# A minibinder against a spermine/spermidine acetyltransferase

## The starting design

The starting design was a 92-residue minibinder that laid two helices and a C-terminal tail against a spermine/spermidine acetyltransferase from Burkholderiales.

Target sequence: MTISLRPVTADNFDIISELPLLPQQRDYLASNDYSIAQASFYPATMHTRAVYCDEEVIGFLMFVSPDADDPPGYYQIWRFMVDHRRQGQGHGRAALALALAEIRARPDARSIEICYKPGNANAKQFYASMGFVEKGMDADGNDMLAVIDLA

Starting binder sequence: SFDDLIDDLRAAFRDLLRAARRRARGEESDSTARDALRAFNDPIREVLRASLRGTAEERARARDVFRDIFRAIARNRDVFGGVYFRFRFFAI

In silico complex, binder last:
Amino acid sequence: MTISLRPVTADNFDIISELPLLPQQRDYLASNDYSIAQASFYPATMHTRAVYCDEEVIGFLMFVSPDADDPPGYYQIWRFMVDHRRQGQGHGRAALALALAEIRARPDARSIEICYKPGNANAKQFYASMGFVEKGMDADGNDMLAVIDLA
Amino acid sequence: SFDDLIDDLRAAFRDLLRAARRRARGEESDSTARDALRAFNDPIREVLRASLRGTAEERARARDVFRDIFRAIARNRDVFGGVYFRFRFFAI
Repeated sequence: MTISLRPVTADNFDIISELPLLPQQRDYLASNDYSIAQASFYPATMHTRAVYCDEEVIGFLMFVSPDADDPPGYYQIWRFMVDHRRQGQGHGRAALALALAEIRARPDARSIEICYKPGNANAKQFYASMGFVEKGMDADGNDMLAVIDLA
Repeated sequence: SFDDLIDDLRAAFRDLLRAARRRARGEESDSTARDALRAFNDPIREVLRASLRGTAEERARARDVFRDIFRAIARNRDVFGGVYFRFRFFAI
């Protein structure tokens, strides 16, 4: 089985839009549809990806390149989900590794930030295993920020 | 038609903004405002679907409408509150 990141297209949009989460995972303000609409306004800086396992769409992610108000080379991952039926199989790790590799290949990249709820021990352990180091809560006090500093 | 989908999206946003303002004044429940936000996703999806299958002009028009809407949301952040702007991030 091979994980790949591919563009959002007319052919895969409906599947991405309908990717399921468990009810307790769906406590979110924005759907994949919202993320794709948001990115359409900022095509130079918001980069959406469909996560494939072989030829099956199993997830969605969005990363953001720096704009004029951000520190130089400051990339962020804002959205990342995997179909609940495909979770716990290592696909999230493989997809995140590909996203990090894509960002690392950019000549201006200096850091990559992600966030998660501070009480989510599974997220904390997972992102730490991927090299993220916690830096503290966001400005609103809602999310823990974690960063990979690039060489 | 694509024009009809754009009109529906703009109308749904006006309804969402009205519901958000009523909630901010104490005239609407949090659950009703949250349902209006969920209902807003359907017109977003329909415009996205049509624009992806449409012409370059239709895609540009969709981007213009989304720009107008997201700017309006940003200008009314006090009415929408933090709940409407935050994403949860899921890896599993």

All structures and binding outcomes here came from a structure prediction model, and none was measured experimentally.

Binder helix 2 crossed the target's F13, D33 and A37, with its R49 and R53 forming salt bridges to target D14. Helix 3 covered target residues A37 to F41, and the phenylalanine-rich tail reached the region around target F80. A script chose the changes, applying each set to the best design so far.

## Helix 2 and the tail

D42E was predicted to be harmless, ranking about level with the start, and was not kept. Neither acid held a steady contact with the target, so the extra methylene probably had little to act on.

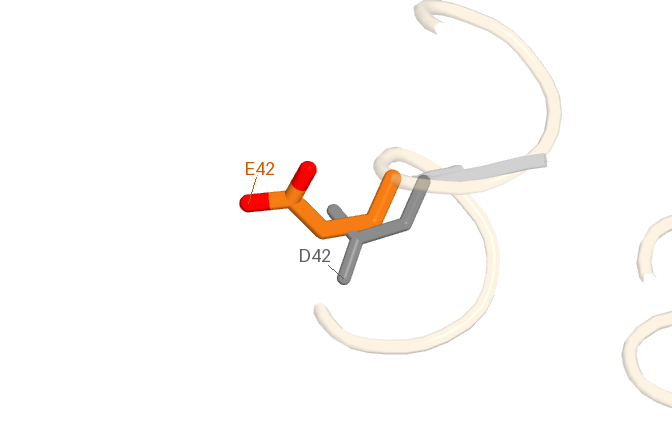
D42E, with no target residue near enough to draw; close-ups show old side chains in gray, new ones in orange and target residues in blue. In every panel, a dashed line is a polar contact in that particular model; the text follows the consensus of the predictions, so the two can differ.

R49H+L52M+R88Y+F90H ranked worse. It removed the arginines paired with target D14 and D27 and altered nonpolar contacts with target F13 and M81. The model could not place this binder reliably, so its new contacts were unknown.

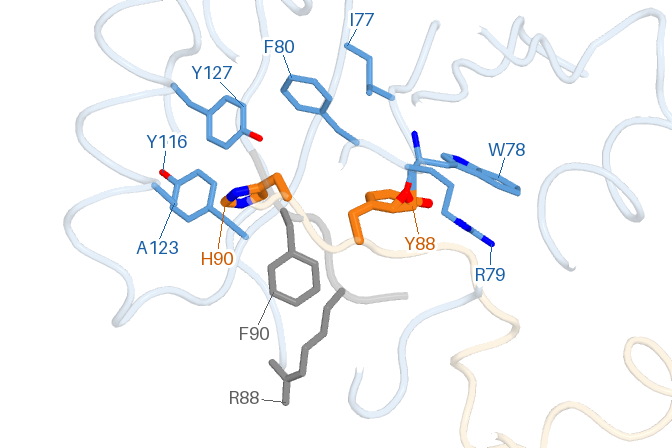
F90H and R88Y, with target W78, R79, F80 and Y127.

L48Q+R63N+F85R+F87R was expected to hurt. Binder L48 had sat among target F13, D33, I36 and A37, a largely nonpolar site that may suit glutamine poorly, while F87 had rested against target A30 and R79. With the binding mode now uncertain, no single change could be blamed.

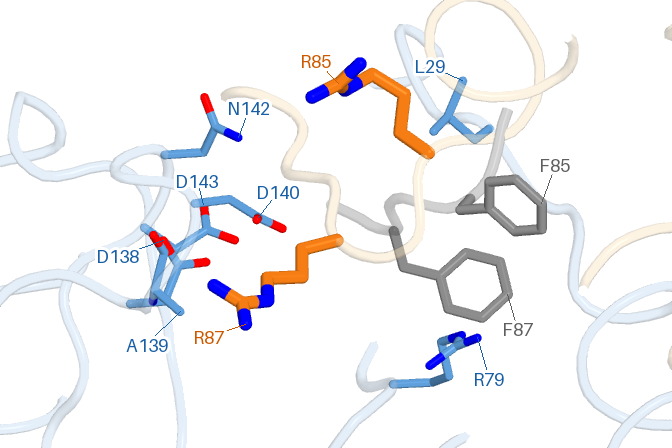
F87R and F85R, with the variant laid onto the earlier pose, near target L29, R79 and D138.

## Helix 3 and the tail

F66A+F87L+F90H was predicted to be harmful. It shrank the binder rings lying against target A37, A30 and M81, or replaced them altogether. Lost nonpolar surface might explain why no dependable pose emerged.

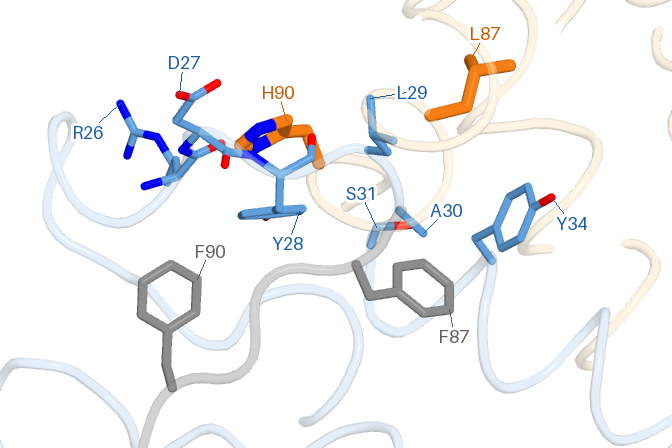
F90H and F87L, with the variant laid onto the earlier pose, near target Y28, L29 and A30.

The design carrying R49Y+R63S+F70Y+I92H ranked worse than the start, and its placement was unresolved. It gave up the charge of R49, shortened the side chain touching target S40, and added a hydroxyl to the ring that had covered target Y34, A37 and Q38.

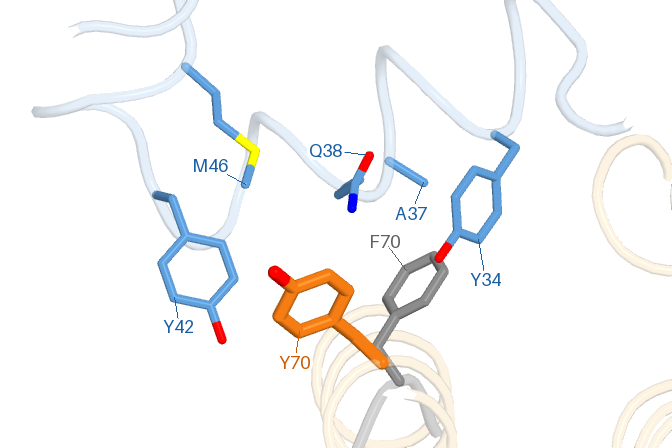
F70Y, with target Y34, A37 and Q38.

R49N+F66M+F90M was expected to hurt. Methionine kept binder positions 66 and 90 hydrophobic, though without their flat rings, and asparagine could not form a salt bridge to target D14. The predicted complex was too uncertain to interpret further.

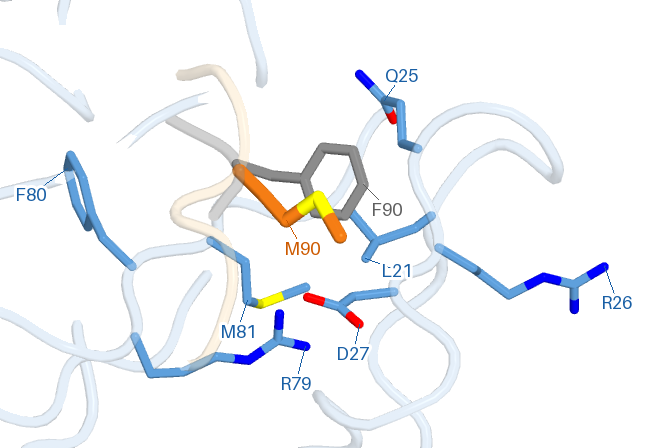
F90M, with target Q25, F80 and M81.

R49D+R67W+F90S+I92S ranked worse, with no trustworthy docking. An acid at binder position 49 would plausibly repel target D14, although the bulkier neighbor for target F41 and the more polar tail could have contributed.

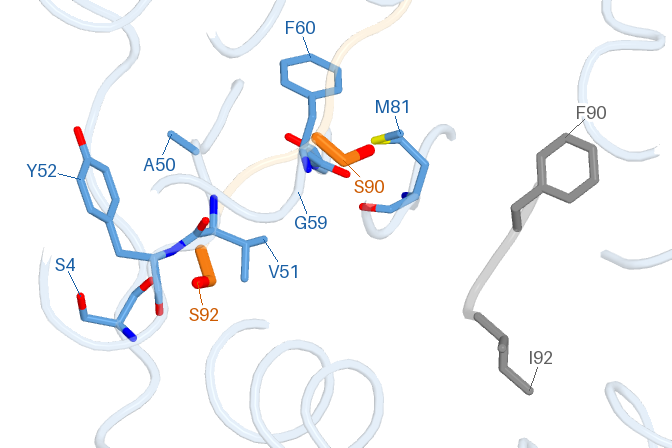
F90S and I92S, with the variant laid onto the earlier pose, near target F60, L61 and M81.

R49V+R53F+F70L+R88D was predicted to be harmful. It stripped target D14 of its arginine partners, took the ring from binder position 70 and reversed the charge that had paired with target D27. The model settled on no clear arrangement.

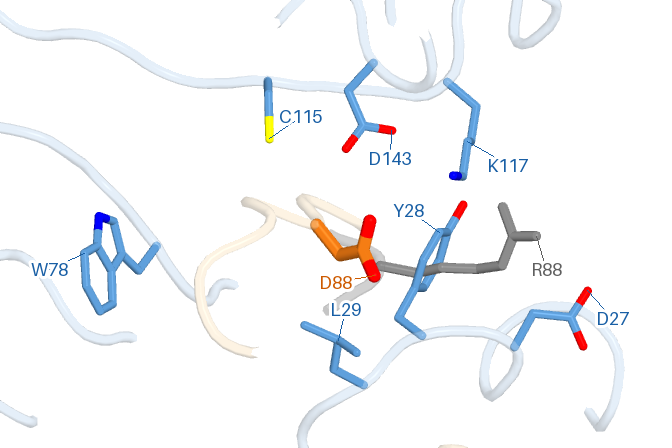
R88D, with target D27, K117 and D143.

L37F+R67E+R86N ranked far better and became the best design so far. Binder F37 only grazed target L29 and A30, E67 lay against target F41 as the arginine had, and N86 gave up the salt bridge to target D138. The pose shifted, however, bringing binder F66 and F70 onto target F41 and giving binder F87 a backbone hydrogen bond to target R79. This fuller fit may explain the gain, which could not be assigned to one change.

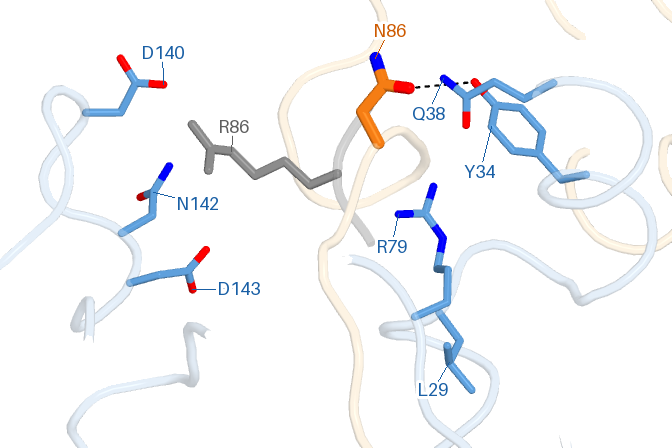
R86N, with target R79, D140, N142 and D143.

## The tail and the D14 patch

F90R, made on this new background, ranked far worse. In the shifted pose, binder F90 had nestled among target I77, F80, I114, C115 and Y127. Arginine made only glancing contacts, and binder F89 lost its backbone hydrogen bond to target F80. With the tail lying this way, the hydrophobic pocket appeared unsuited to a charge.

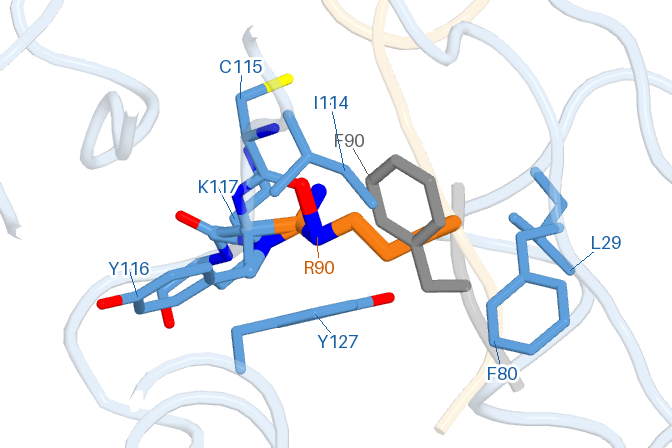
F90R, with target F80, I114, C115 and Y127.

L48V+F89L+I92Q probably ranked worse, though the result was uncertain. Binder V48 still reached target F13 and A37, but no longer D33 or I36. L89 touched target F80 without the former backbone bonds, and Q92 left target F80 and F126. The pose moved and binder R53 lost its salt bridge, all suggesting a looser fit.

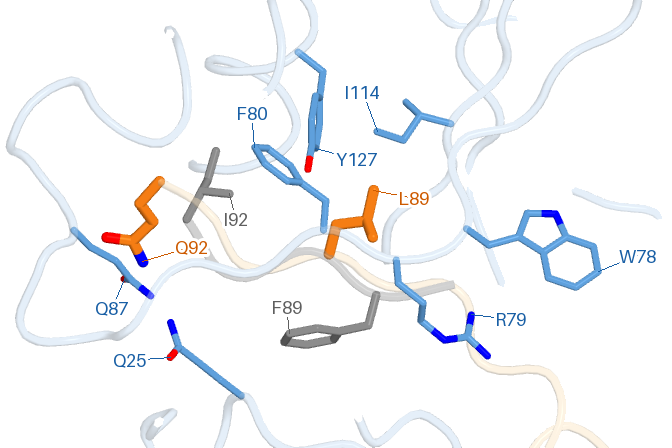
F89L and I92Q, with target Q25, W78, F80 and Y127.

R49E alone was predicted to be very harmful. The arginine had lain against target F13 while pairing with D14, and with glutamate the binder could no longer be placed with confidence. Exchanging attraction for repulsion was the likely cause, consistent with the poor showing of every earlier design lacking R49.

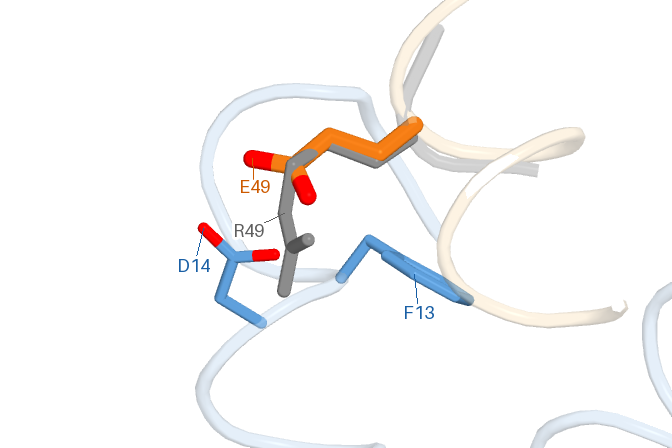
R49E, with target F13 and D14.

F85G+F87L+F90R+A91P was expected to help and was carried forward. The pose shifted and the tail left the pocket around target F80, with R90 now forming a salt bridge to target D70 and P91 brushing target Y42 and D67. G85 lost its contact with target Y34, which L87 took up, while binder N86 and R88 gained backbone hydrogen bonds to target R79 and Q38. Glycine's flexibility and proline's constraint may have redirected the tail, letting an arginine that had been harmful alone find an acidic partner.

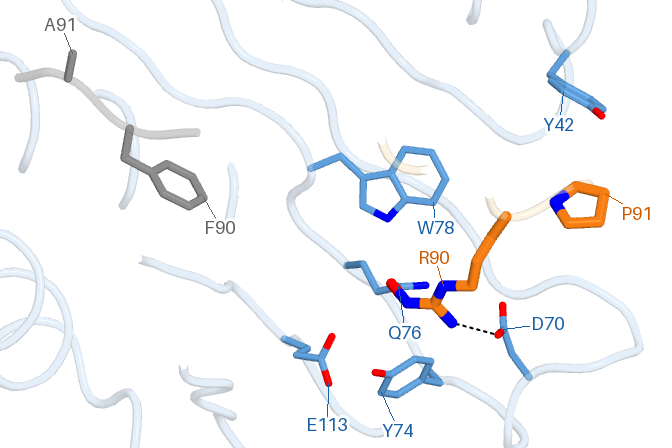
F90R and A91P, with the old binder laid onto the new pose, near target Y42, D70 and W78.

## The helices around target F41 and L29

E67K ranked far worse than the best design so far. Lysine still touched target F41, but binder F66 and F70 lost their hold on that ring, much as in the starting design with R67. A positive residue here thus seemed to disfavor the aromatic cluster, although the contacts did not reveal why charge mattered.

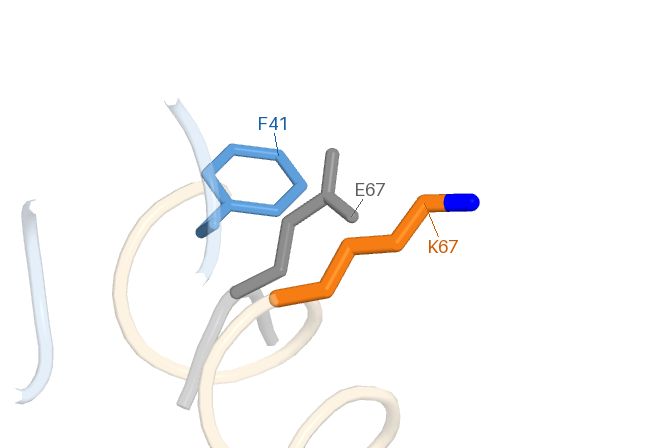
E67K, with target F41.

R34V was predicted to be helpful and joined the best design so far. The arginine had only skimmed target D27, whereas valine settled against target L29. Binder F37 also closed onto L29, F40 onto target Y34 and N86 onto target Y28. A compact nonpolar side chain apparently let this end of helix 2 sit more snugly.

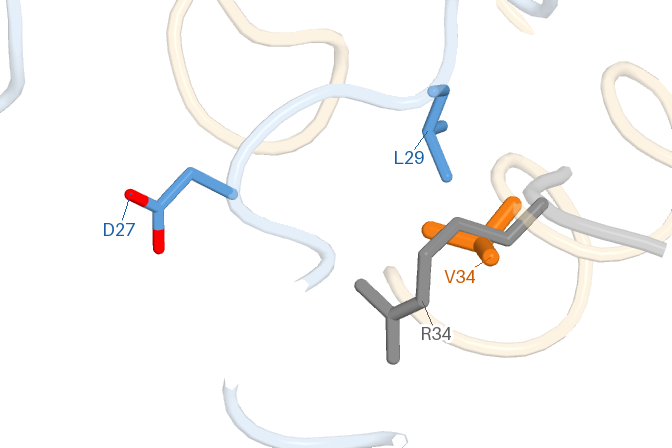
R34V, with target D27 and L29.

R38E+R49E+F66L+F70N was expected to hurt greatly, and no credible pose was found. Binder R38 had been peripheral, but F66 and F70 had covered target A37 and F41. Since R49E had been very harmful alone, the cost of losing those rings could not be judged.

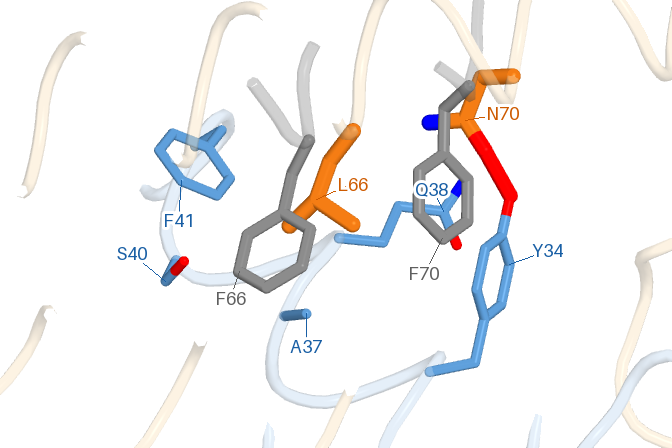
F70N and F66L, with target Y34, A37, Q38 and F41.

F37Y+I44M+R88E ranked far worse. Binder Y37 traded contacts with target L29 and Y34 for a hydrogen bond to the backbone of target S31, while M44 kept its predecessor's contacts and added target A37. E88 left target W78 and Q38, making a backbone bond to R79 instead. As the pose shifted, binder V34 and F40 lost their nonpolar contacts, which the new hydrogen bonds seemingly could not offset.

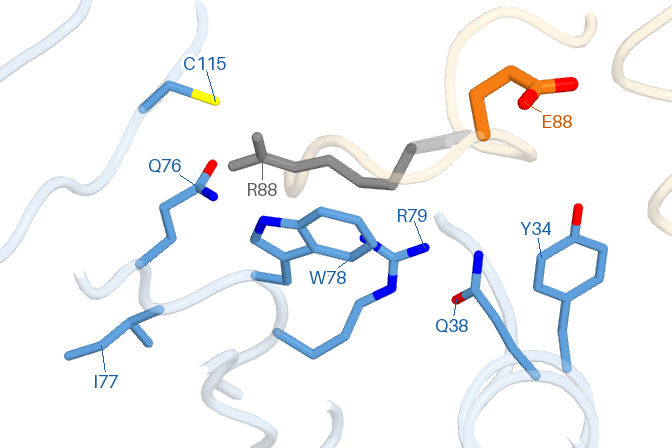
R88E, with target Q38, W78 and R79.

## The resulting complex

The best design overall carried R34V+L37F+R67E+F85G+R86N+F87L+F90R+A91P. It ranked far better than the start, and its interface was predicted with confidence.

Final binder sequence: SFDDLIDDLRAAFRDLLRAARRRARGEESDSTAVDAFRAFNDPIREVLRASLRGTAEERARARDVFEDIFRAIARNRDVFGGVYGNLRFRPI

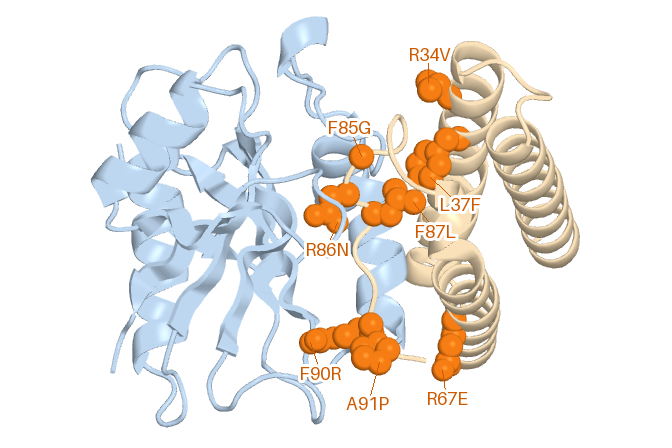
The whole final complex, with the target in pale blue, the binder in pale orange and side chains differing from the start as orange spheres.

## What the target wants

The predictions favored a positive charge facing target D14, supplied by binder R49 with R53 alongside. Beside it, binder I44, L48 and L52 covered the surface formed by target A10, F13, Y34, I36 and A37. At target L29 and Y34, the favored arrangement was a small nonpolar residue at binder position 34, with phenylalanines at 37 and 40. On helix 3, it was F66 and F70 against target F41, with glutamate at 67. The best-ranked tail combined backbone hydrogen bonds to target Q38 and R79 with binder R90 reaching target D67 and D70.

The clearest things to avoid, according to single changes, were an acid at binder position 49, lysine at 67, and arginine at 90 while that position still faced the hydrophobic pocket. Smaller or more polar residues at 48, 66 and 70 appeared only in designs that ranked worse or probably worse, but always with other changes, so the predictions argued against them less firmly.